Researcher: The target is a plasmid stabilization system protein from Desulfovibrionaceae.

Target sequence: MQIRFSPESVEDLKCLYEFIAEHDMDAARATALNLKSAINRFADFPHIGHPLDDLVGVREFVFGRYVIRYMVKEGFVYVLRVWHGREDR

Starting antibody Fv, numbered sequentially along each chain: VH: QVQLVQSGAEVKKPGASVKVSCKASGYTFTNYAINWMRQAPGQGLEWMGWIDPETGITKYADKFQGRVTFTLDTSISTAYMELSRLRSDDTAVYYCARLLNHQYNYLDYWGQGTLVTVSS VL: DVVMTQSPLSLPVTLGQPASISCRSSQSLLIIDDGNLLHWYLQKPGQSPQLLIYKASNRASGVPDRFSGSGSGTDFTLKISRVEAEDVGVYYCMQALQAPITFGQGTKLEIK

Backbone model:
């Protein structure tokens, strides 16, 4: 299954990378690779994230301190948002 | 409590088709993929594929592509597996199982199994 | 495809003695920051498989603490510290990192 990214998720990933890279470029690169690996699992298992009660068709996958919001539509996995931490709280 | 209950044993001749049902209860049927496995007598487990009840999207193992079809009736929380052009080496116990989402990705609840015997 | 190889395939054990089962994968099952996508199942005689260990080392709910899992990457081990009669059956390792989902050949544990 093909994976596609919303404009918002692309901006989310860019902002996460730049925030980390201000202090540690190696950590920023490692985080980007780990997120890419986690997102690539959706190609084989698009149902791996938990469904949201209030957004039909939308799922969230928790990966370490990151939350990836995505949906499956018409044979594609569409990454909607990527957040650090949630609010971690 | 989560349960997956499968249809009863079947005896078929070579060339026929078989349709096995898997009725889910105790959870929201559309939230979890249903996977199908089989186990030939005295052999190990073999994955056949999955169906996503939310979208109807399927994935089939290459070995079964073109012979197996997964379908649903969401009104009764039931998944179906149909295997066509049966051969004697399709004799096996067929299982449905729920794939737990989140980061775990494992088969947490299994049906009781359905024996399909293919003999002339 | 990820090939899963178990050893031994047959494991006769005296009651109360330890047992150990090895599982090797043809490629790493480790996802950094998420762990190893390697799971262990027990299929008791006449029953469906049941989950014992998830993500290499975590016991499933209701599984006795005499069961433990270890390993990372490509090499994994399931241990039973003291085998009981109810532990008889076939043990499978399973990877769910990528499709197709694949299982080891199974290890038949029996009491001698």
């Amino acid at each position: 299954m093909q994976i596609r990214f919303s404009p918002e998720s692309v901006e989310d990933l860019k902002c996460l990378y730049e925030f980390i890279a201000e202090h540690d470029m190696d950590a920023a690169r490692a985080t980007a690779l780990n997120l890419k690996s986690a997102i690539n699992r959706f190609a084989d298992f698009p149902h791996i994230g938990h469904p949201l009660d209030d957004l039909v068709g939308v799922r969230e996958f928790v990966f370490g301190r990151y939350v990836i919001r995505y949906m499956v539509k018409e044979g594609f996995v569409y990454v909607l948002r990527v957040w650090h931490g949630r609010e971690d709280r | 409590q989560v349960q997956l209950v499968q249809s009863g044993a079947e005896v078929k001749k070579p060339g026929a088709s078989v349709k096995v049902s898997c009725k889910a209860s105790g959870y929201t049927f559309t939230n979890y993929a249903i996977n199908w496995m089989r186990q030939a007598p005295g052999q190990g487990l073999e994955w056949m594929g999955w169906i996503d009840p939310e979208t109807g999207i399927t994935k089939y193992a290459d070995k079964f592509q073109g012979r197996v079809t997964f379908t649903l009736d969401t009104s009764i929380s039931t998944a179906y597996m149909e295997l066509s052009r049966l051969r004697s080496d399709d004799t096996a116990v067929y299982y449905c199982a729920r794939l737990l989402n989140h980061q775990y990705n494992y088969l947490d609840y299994w049906g009781q199994g359905t024996l399909v015997t293919v003999s002339s | 495809d990820v090939v899963m190889t178990q050893s031994p395939l047959s494991l006769p054990v005296t009651l109360g003695q330890p047992a150990s089962i090895s599982c090797r994968s043809s490629q790493s099952l480790l996802i950094i920051d998420d762990g190893n996508l390697l799971h262990w199942y027990l299929q008791k005689p006449g029953q469906s498989p049941q989950l014992l260990i998830y993500k290499a080392s975590n016991r499933a709910s209701g599984v006795p603490d005499r069961f433990s899992g270890s390993g990372s990457g490509t090499d994994f081990t399931l241990k039973i510290s003291r085998v009981e009669a109810e532990d008889v059956g076939v043990y499978y390792c399973m990877q769910a990192l990528q499709a197709p989902i694949t299982f080891g050949q199974g290890t038949k544990l029996e009491i001698k």

Modeller: All structures and binding effects here are computed predictions, which only experiments could confirm.

Researcher: What does H:W50->L/L:I31->D/L:Q98->G do? H: and L: mark the binder's heavy and light chains; target residues have no prefix.

Modeller: H:W50 rests against P46 and H47 and hydrogen-bonds to the D44 backbone. L:I31 contacts R41 and F63, while L:Q98 grazes D44 and F45. The design is predicted to bind far worse than the start, which remains the incumbent. No reliable pose emerges. Losing the tryptophan's ring and hydrogen bond is one plausible cause, but the mutations cannot be separated.

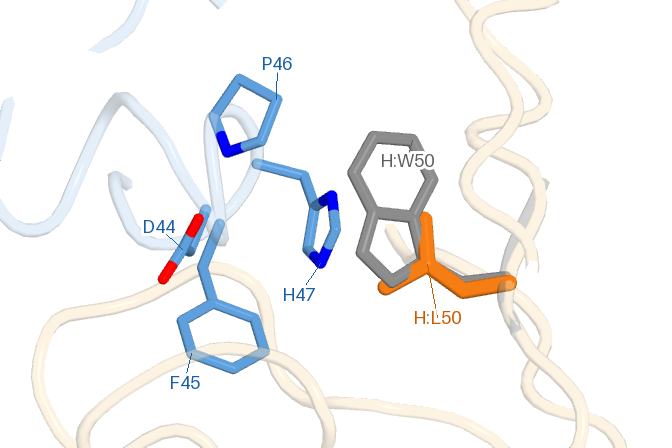
H:W50->L is overlaid on the earlier pose near D44, F45, P46 and H47, with the old side chain gray, the new one orange and target residues blue. Dashes in these pictures mark polar contacts in a single prediction; a bond that most other predictions lack is treated as absent in the text.

Researcher: And H:Y32->F/L:I31->N/L:D34->S?

Modeller: H:Y32 has no consistent contact, L:I31 lies against R41 and F63, and L:D34 touches F63 and forms a salt bridge with R41. The predicted effect is negative. The new pose is uncertain, though giving up both nonpolar contact and charge pairing around R41 may contribute.

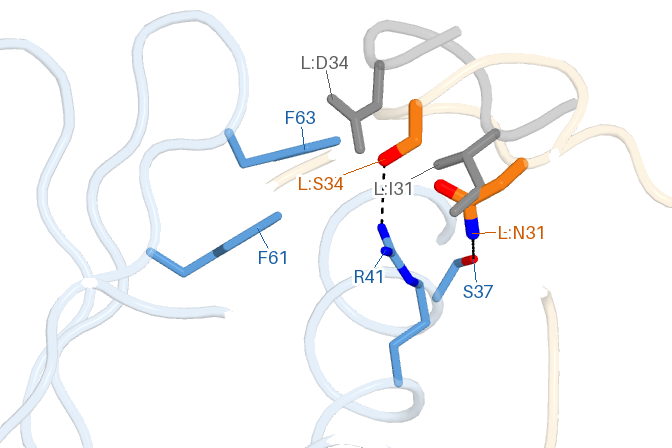
L:I31->N/L:D34->S is shown with S37, R41, F61 and F63.

Researcher: What about H:N105->D/L:I31->V/L:Q98->Y?

Modeller: H:N105 sits against F45 and I48, L:I31 meets R41 and F63, and L:Q98 brushes D44 and F45. The combination is predicted to be tolerated, without improvement, so the incumbent stays. H:D105 trades its packing for a salt bridge to R41, and H:Q103 picks up V62, while L:V31 and L:Y98 make only glancing contact. Gains and losses may cancel.

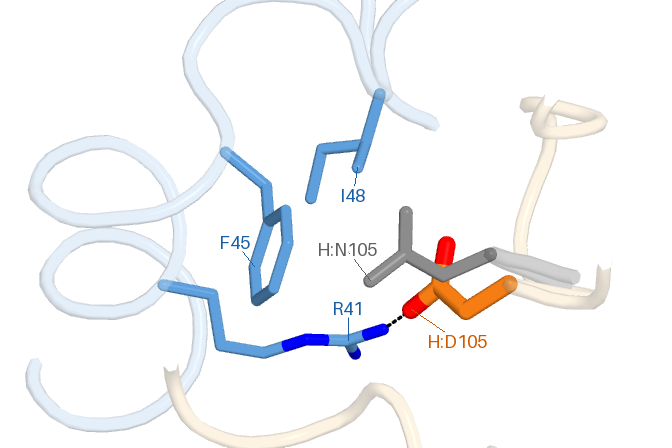
H:N105->D is shown with R41, F45 and I48.

Researcher: How does L:D33->I fare?

Modeller: This CDR-L1 aspartate only skims N34 and G64. Predicted binding is essentially unchanged, and the mutation is not kept. Isoleucine settles against F63 and G64, while H:N101 loses its hydrogen bond to the G49 backbone. The added aliphatic contact apparently brings little net benefit.

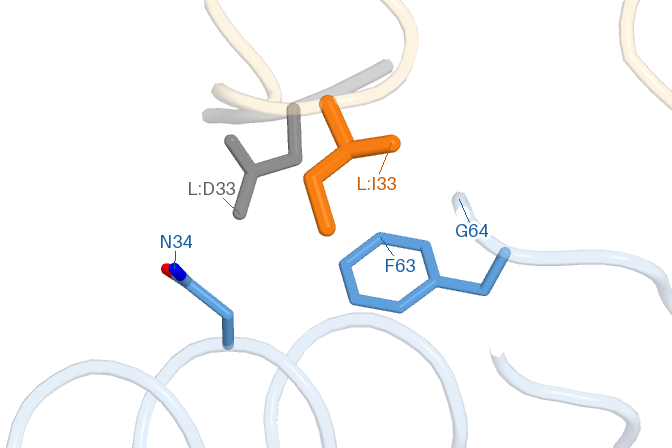
L:D33->I is shown with N34, F63 and G64.

Researcher: And L:D33->Y?

Modeller: It replaces the same aspartate, loosely touching N34 and G64. This mutation is predicted to strengthen binding greatly, and the design becomes the incumbent. Tyrosine lies against F63 and G64, L:I32 takes over contact with F63 from L:I31, and the hydrogen bond from H:N101 to G49 again disappears. Isoleucine reaches the same partners, so their identity does not explain the difference. A broad aromatic ring probably fits better against the phenylalanine and the exposed glycine backbone.

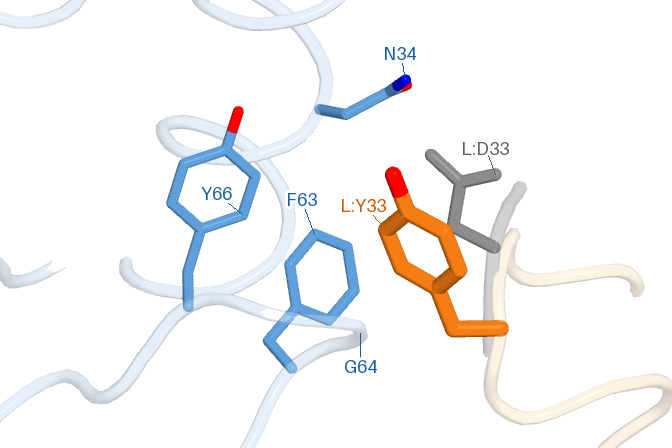
L:D33->Y is shown with N34, F63, G64 and Y66.

Researcher: With that tyrosine in place, what does H:I57->E do?

Modeller: H:I57, in CDR-H2, leans on M1. The predicted effect is neutral, leaving the incumbent in place. Glutamate keeps that contact and adds a hydrogen bond to the G75 backbone, which may merely replace one made with water.

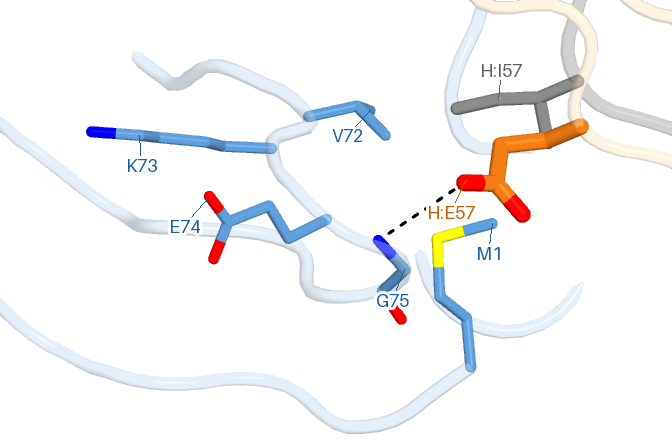
H:I57->E is shown with M1, V72, K73, E74 and G75.

Researcher: What happens with H:E54->I?

Modeller: H:E54, also in CDR-H2, forms a salt bridge with R59. Replacing it is predicted to destabilize the complex, so glutamate stays. Isoleucine hardly reaches G57 and R59. Elsewhere, H:L99 loses F45, although H:Q103 gains a hydrogen bond to V62 and H:N105 meets I48. The missing charge pair is the likeliest cause.

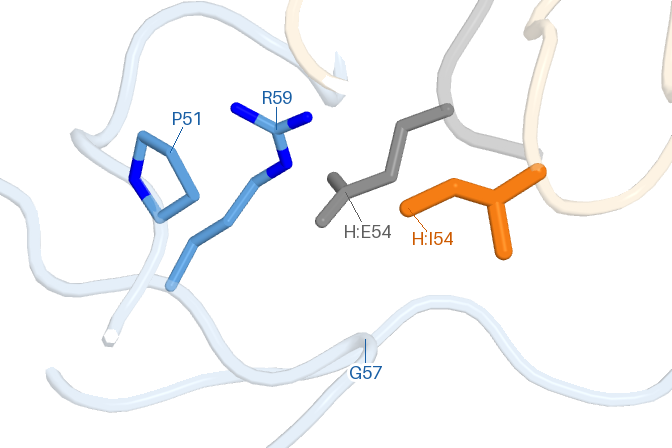
H:E54->I is shown with P51, G57 and R59.

Researcher: How about H:I57->E/H:H102->G/L:A96->T?

Modeller: H:I57 touches M1. H:H102, in CDR-H3, contacts H50 and shares a backbone hydrogen bond with I48, while L:A96, in CDR-L3, grazes F45. This design is predicted to bind better, and all three mutations enter the incumbent.

H:E57 now contacts both M1 and V72. H:G102 gives up H50 but keeps the backbone bond, which needs no side chain, and L:T96 still only grazes F45. The H:T30 backbone gains a hydrogen bond to R59, and H:N105 rests on I48. Glycine might let the loop settle more comfortably, but no single mutation can take the credit, and H:I57->E alone appears neutral.

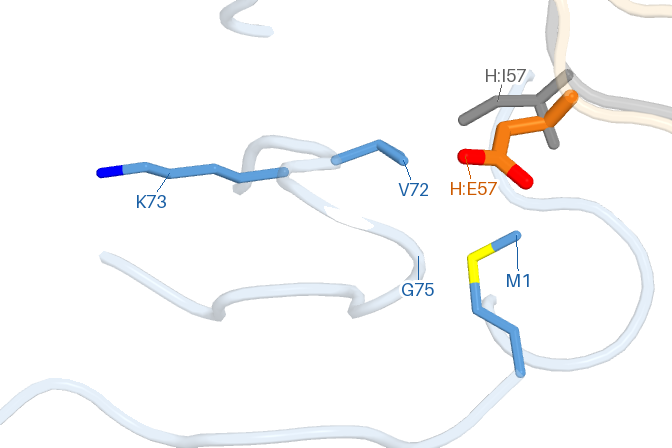
H:I57->E is shown with M1, V72, K73 and G75.

Researcher: What does H:N105->D do by itself on this incumbent?

Modeller: Here the asparagine lies against I48. The mutation is predicted to weaken binding and is dropped. Aspartate pairs with R41 and leaves I48, and the bond from H:T30 to R59 goes, although contacts with F45, G49 and R41 appear elsewhere. Stripping water from a carboxylate beside a nonpolar patch may cost as much as the salt bridge returns, or more. That would also fit the earlier neutral combination containing it.

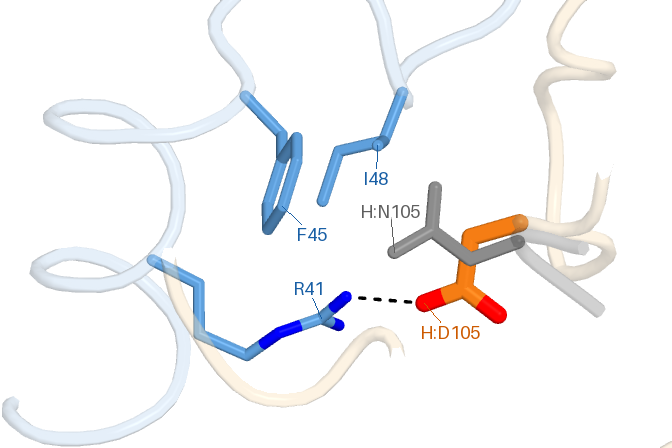
H:N105->D is shown with R41, F45 and I48.

Researcher: And H:N105->E/L:L37->G/L:T96->I?

Modeller: H:N105 contacts I48, while L:L37 lightly touches R41 and L:T96 brushes F45. Together these mutations are predicted to be damaging, and the incumbent holds. The longer glutamate bridges to R41 while touching I48 and F61, and L:I96 presses against F45. L:G37 makes no lasting contact, H:L99 loses F45, and H:T30 loses R59. Burying an acid may again be costly, though either light-chain mutation could also be responsible.

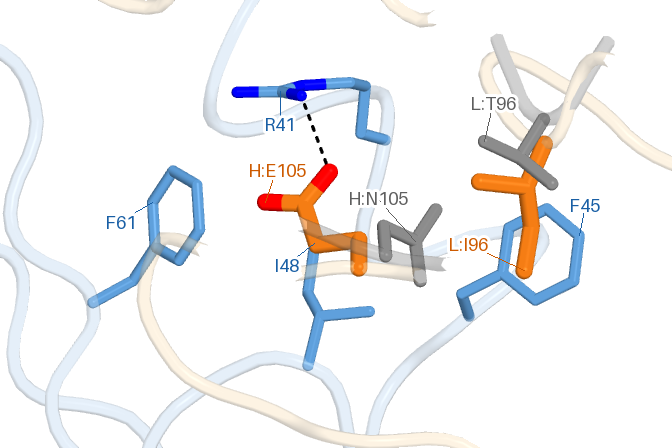
H:N105->E/L:T96->I is shown with R41, F45, I48 and F61.

Researcher: What comes of H:L99->E/L:I32->Q/L:L97->I?

Modeller: H:L99 covers F45 and H47, L:I32 meets N34 and F63, and L:L97 skims R41 and F45. The design is predicted to bind worse than the incumbent. H:E99 hydrogen-bonds to H47 but leaves F45, L:Q32 keeps only N34, and L:I97 remains marginal. Hydrogen bonds to R41 appear, but H:T30 and H:N31 lose theirs to R59. Polar side chains probably serve the two phenylalanines less well than the hydrocarbon ones they replace.

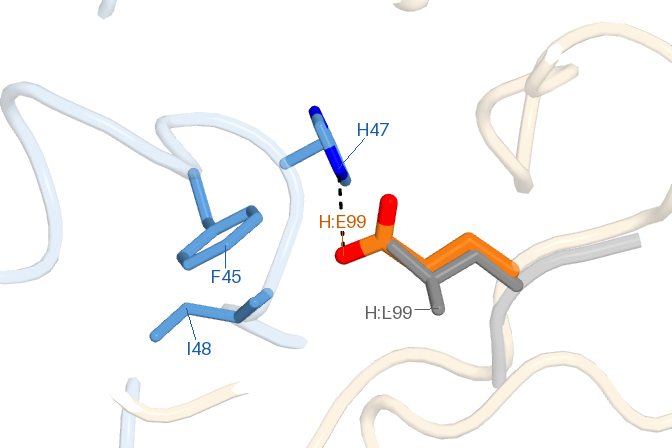
H:L99->E is shown with F45, H47 and I48.

Researcher: How does H:N101->Y/L:Y33->F/L:D34->F compare?

Modeller: H:N101 touches I48, L:Y33 lies on F63 and G64, and L:D34 pairs with R41. The set is predicted to be tolerated, with no gain to displace the incumbent. H:Y101 spreads from I48 through P51. L:F33 keeps the tyrosine's partners, adding Y66 and a backbone hydrogen bond with G64, while L:F34 exchanges the salt bridge for F61 and F63. Broader packing may offset the lost charge pair and other lost contacts. The result also suggests that the ring at L:33 matters more than its hydroxyl.

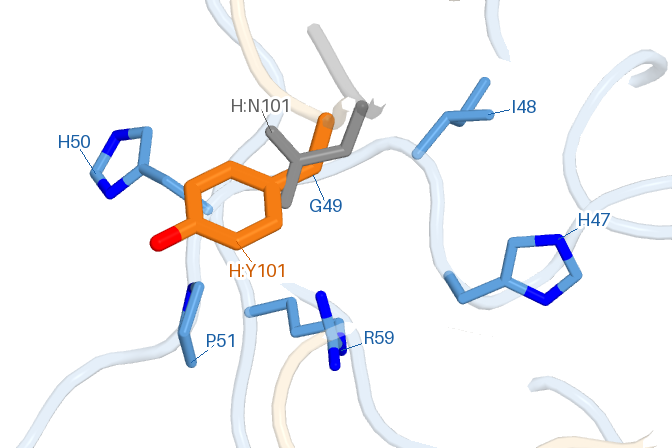
H:N101->Y is shown with H47, I48, G49, H50, P51 and R59.

Researcher: What about L:L37->E/L:T96->S/L:I101->M?

Modeller: L:L37 just reaches R41, L:T96 grazes F45, and L:I101 sits against F45. The predicted effect is negative, so none is retained. L:E37 forms a salt bridge with R41, the L:S96 backbone hydrogen-bonds to that arginine, and L:M101 keeps F45. H:Q103 also gains F61 and V62. These contacts do not readily explain the decline, though H:L99 losing F45 and H:T30 losing R59 might contribute.

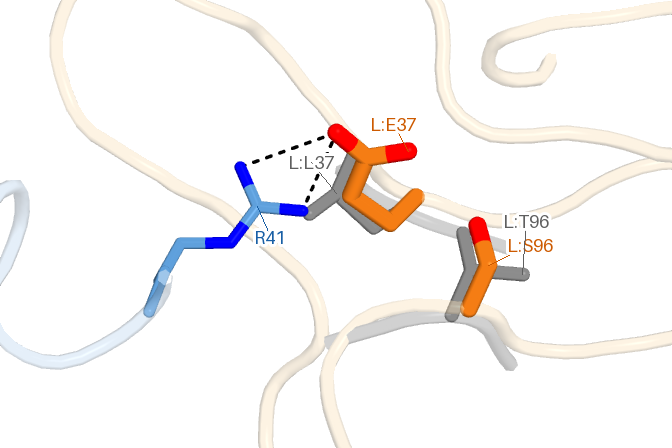
L:L37->E/L:T96->S is shown with R41.

Researcher: And H:E57->D/H:N105->D/L:T96->I?

Modeller: H:E57 spans M1 and V72, H:N105 contacts I48, and L:T96 is at the edge of F45. This combination is predicted to destabilize the complex, and the incumbent stands. The shorter H:D57 reaches only M1, and H:D105 again swaps I48 for R41. L:I96 contacts F45 and bonds to R41 through its backbone, while H:L99 loses both F45 and H47. Since H:N105->D is unfavorable alone on this incumbent, it plausibly accounts for some of the loss.

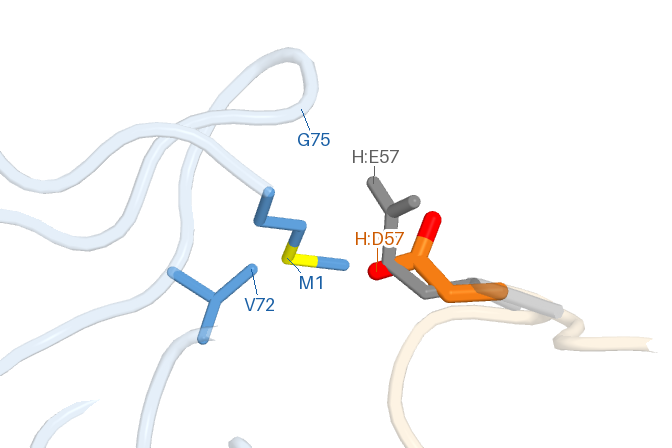
H:E57->D is shown with M1, V72 and G75.

Researcher: What does H:E54->Y/H:E57->D/H:G102->H do?

Modeller: H:E54 pairs with R59, H:E57 touches M1 and V72, and H:G102 bonds to I48 backbone to backbone. These mutations are predicted to weaken binding severely and are rejected. H:Y54 lies against P51, G57 and R59 and hydrogen-bonds to the G57 backbone. H:D57 loses V72, while H:H102 keeps the I48 bond. H:D52 takes up a salt bridge with R59, but H:T30 and H:N31 lose their bonds to it. Disrupting that network is a likely contributor, consistent with H:E54->I, although the other mutations may share the blame.

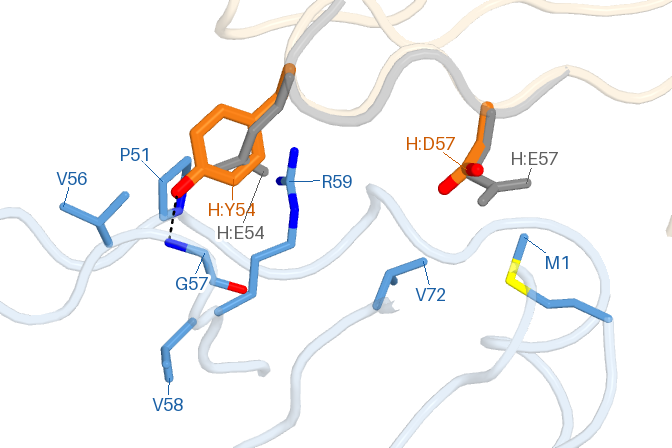
H:E54->Y/H:E57->D is shown with M1, P51, G57, R59 and V72.

Researcher: Which design is best overall?

Modeller: The incumbent carrying H:I57->E/H:H102->G/L:D33->Y/L:A96->T. It is predicted to bind far better than the start, with a confidently modelled interface.

Its sequence: VH: QVQLVQSGAEVKKPGASVKVSCKASGYTFTNYAINWMRQAPGQGLEWMGWIDPETGETKYADKFQGRVTFTLDTSISTAYMELSRLRSDDTAVYYCARLLNGQYNYLDYWGQGTLVTVSS VL: DVVMTQSPLSLPVTLGQPASISCRSSQSLLIIYDGNLLHWYLQKPGQSPQLLIYKASNRASGVPDRFSGSGSGTDFTLKISRVEAEDVGVYYCMQTLQAPITFGQGTKLEIK

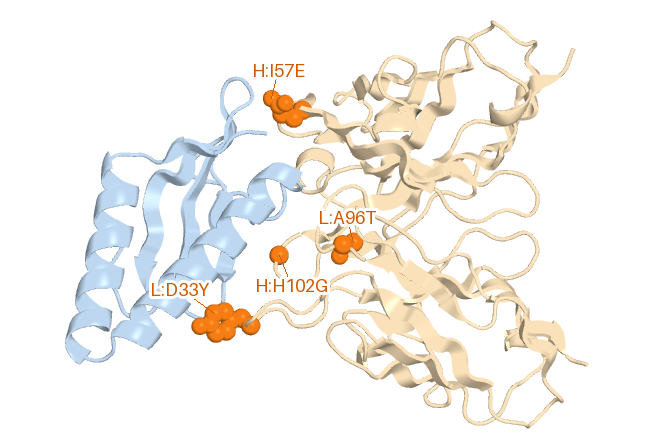
The whole final complex is shown with the target pale blue, the binder pale orange and side chains that differ from the start as orange spheres.

Researcher: What does this target want from a binder?

Modeller: The predictions favor an aromatic ring at L:33 against F63 and G64, where isoleucine brings no gain. They also favor glutamate at H:54 facing R59, supported by the H:T30 and H:N31 backbones.

Across D44 to I48, the favored design keeps large, mostly nonpolar side chains in H:W50, L:I101 and H:L99, although their replacements appear only in combinations. Neutral H:N105 touches I48, and H:G102 holds its backbone. That glycine, H:E57 beside M1 and V72, and L:T96 are favored as a group.

The predictions argue against removing the acid at H:54 and, less directly, against making nonpolar contacts with F45 and F63 polar. They also discourage extra acids around R41, which L:D34 already pairs with. Acids at H:105 or L:37 form salt bridges there, yet no design carrying one is predicted to bind better.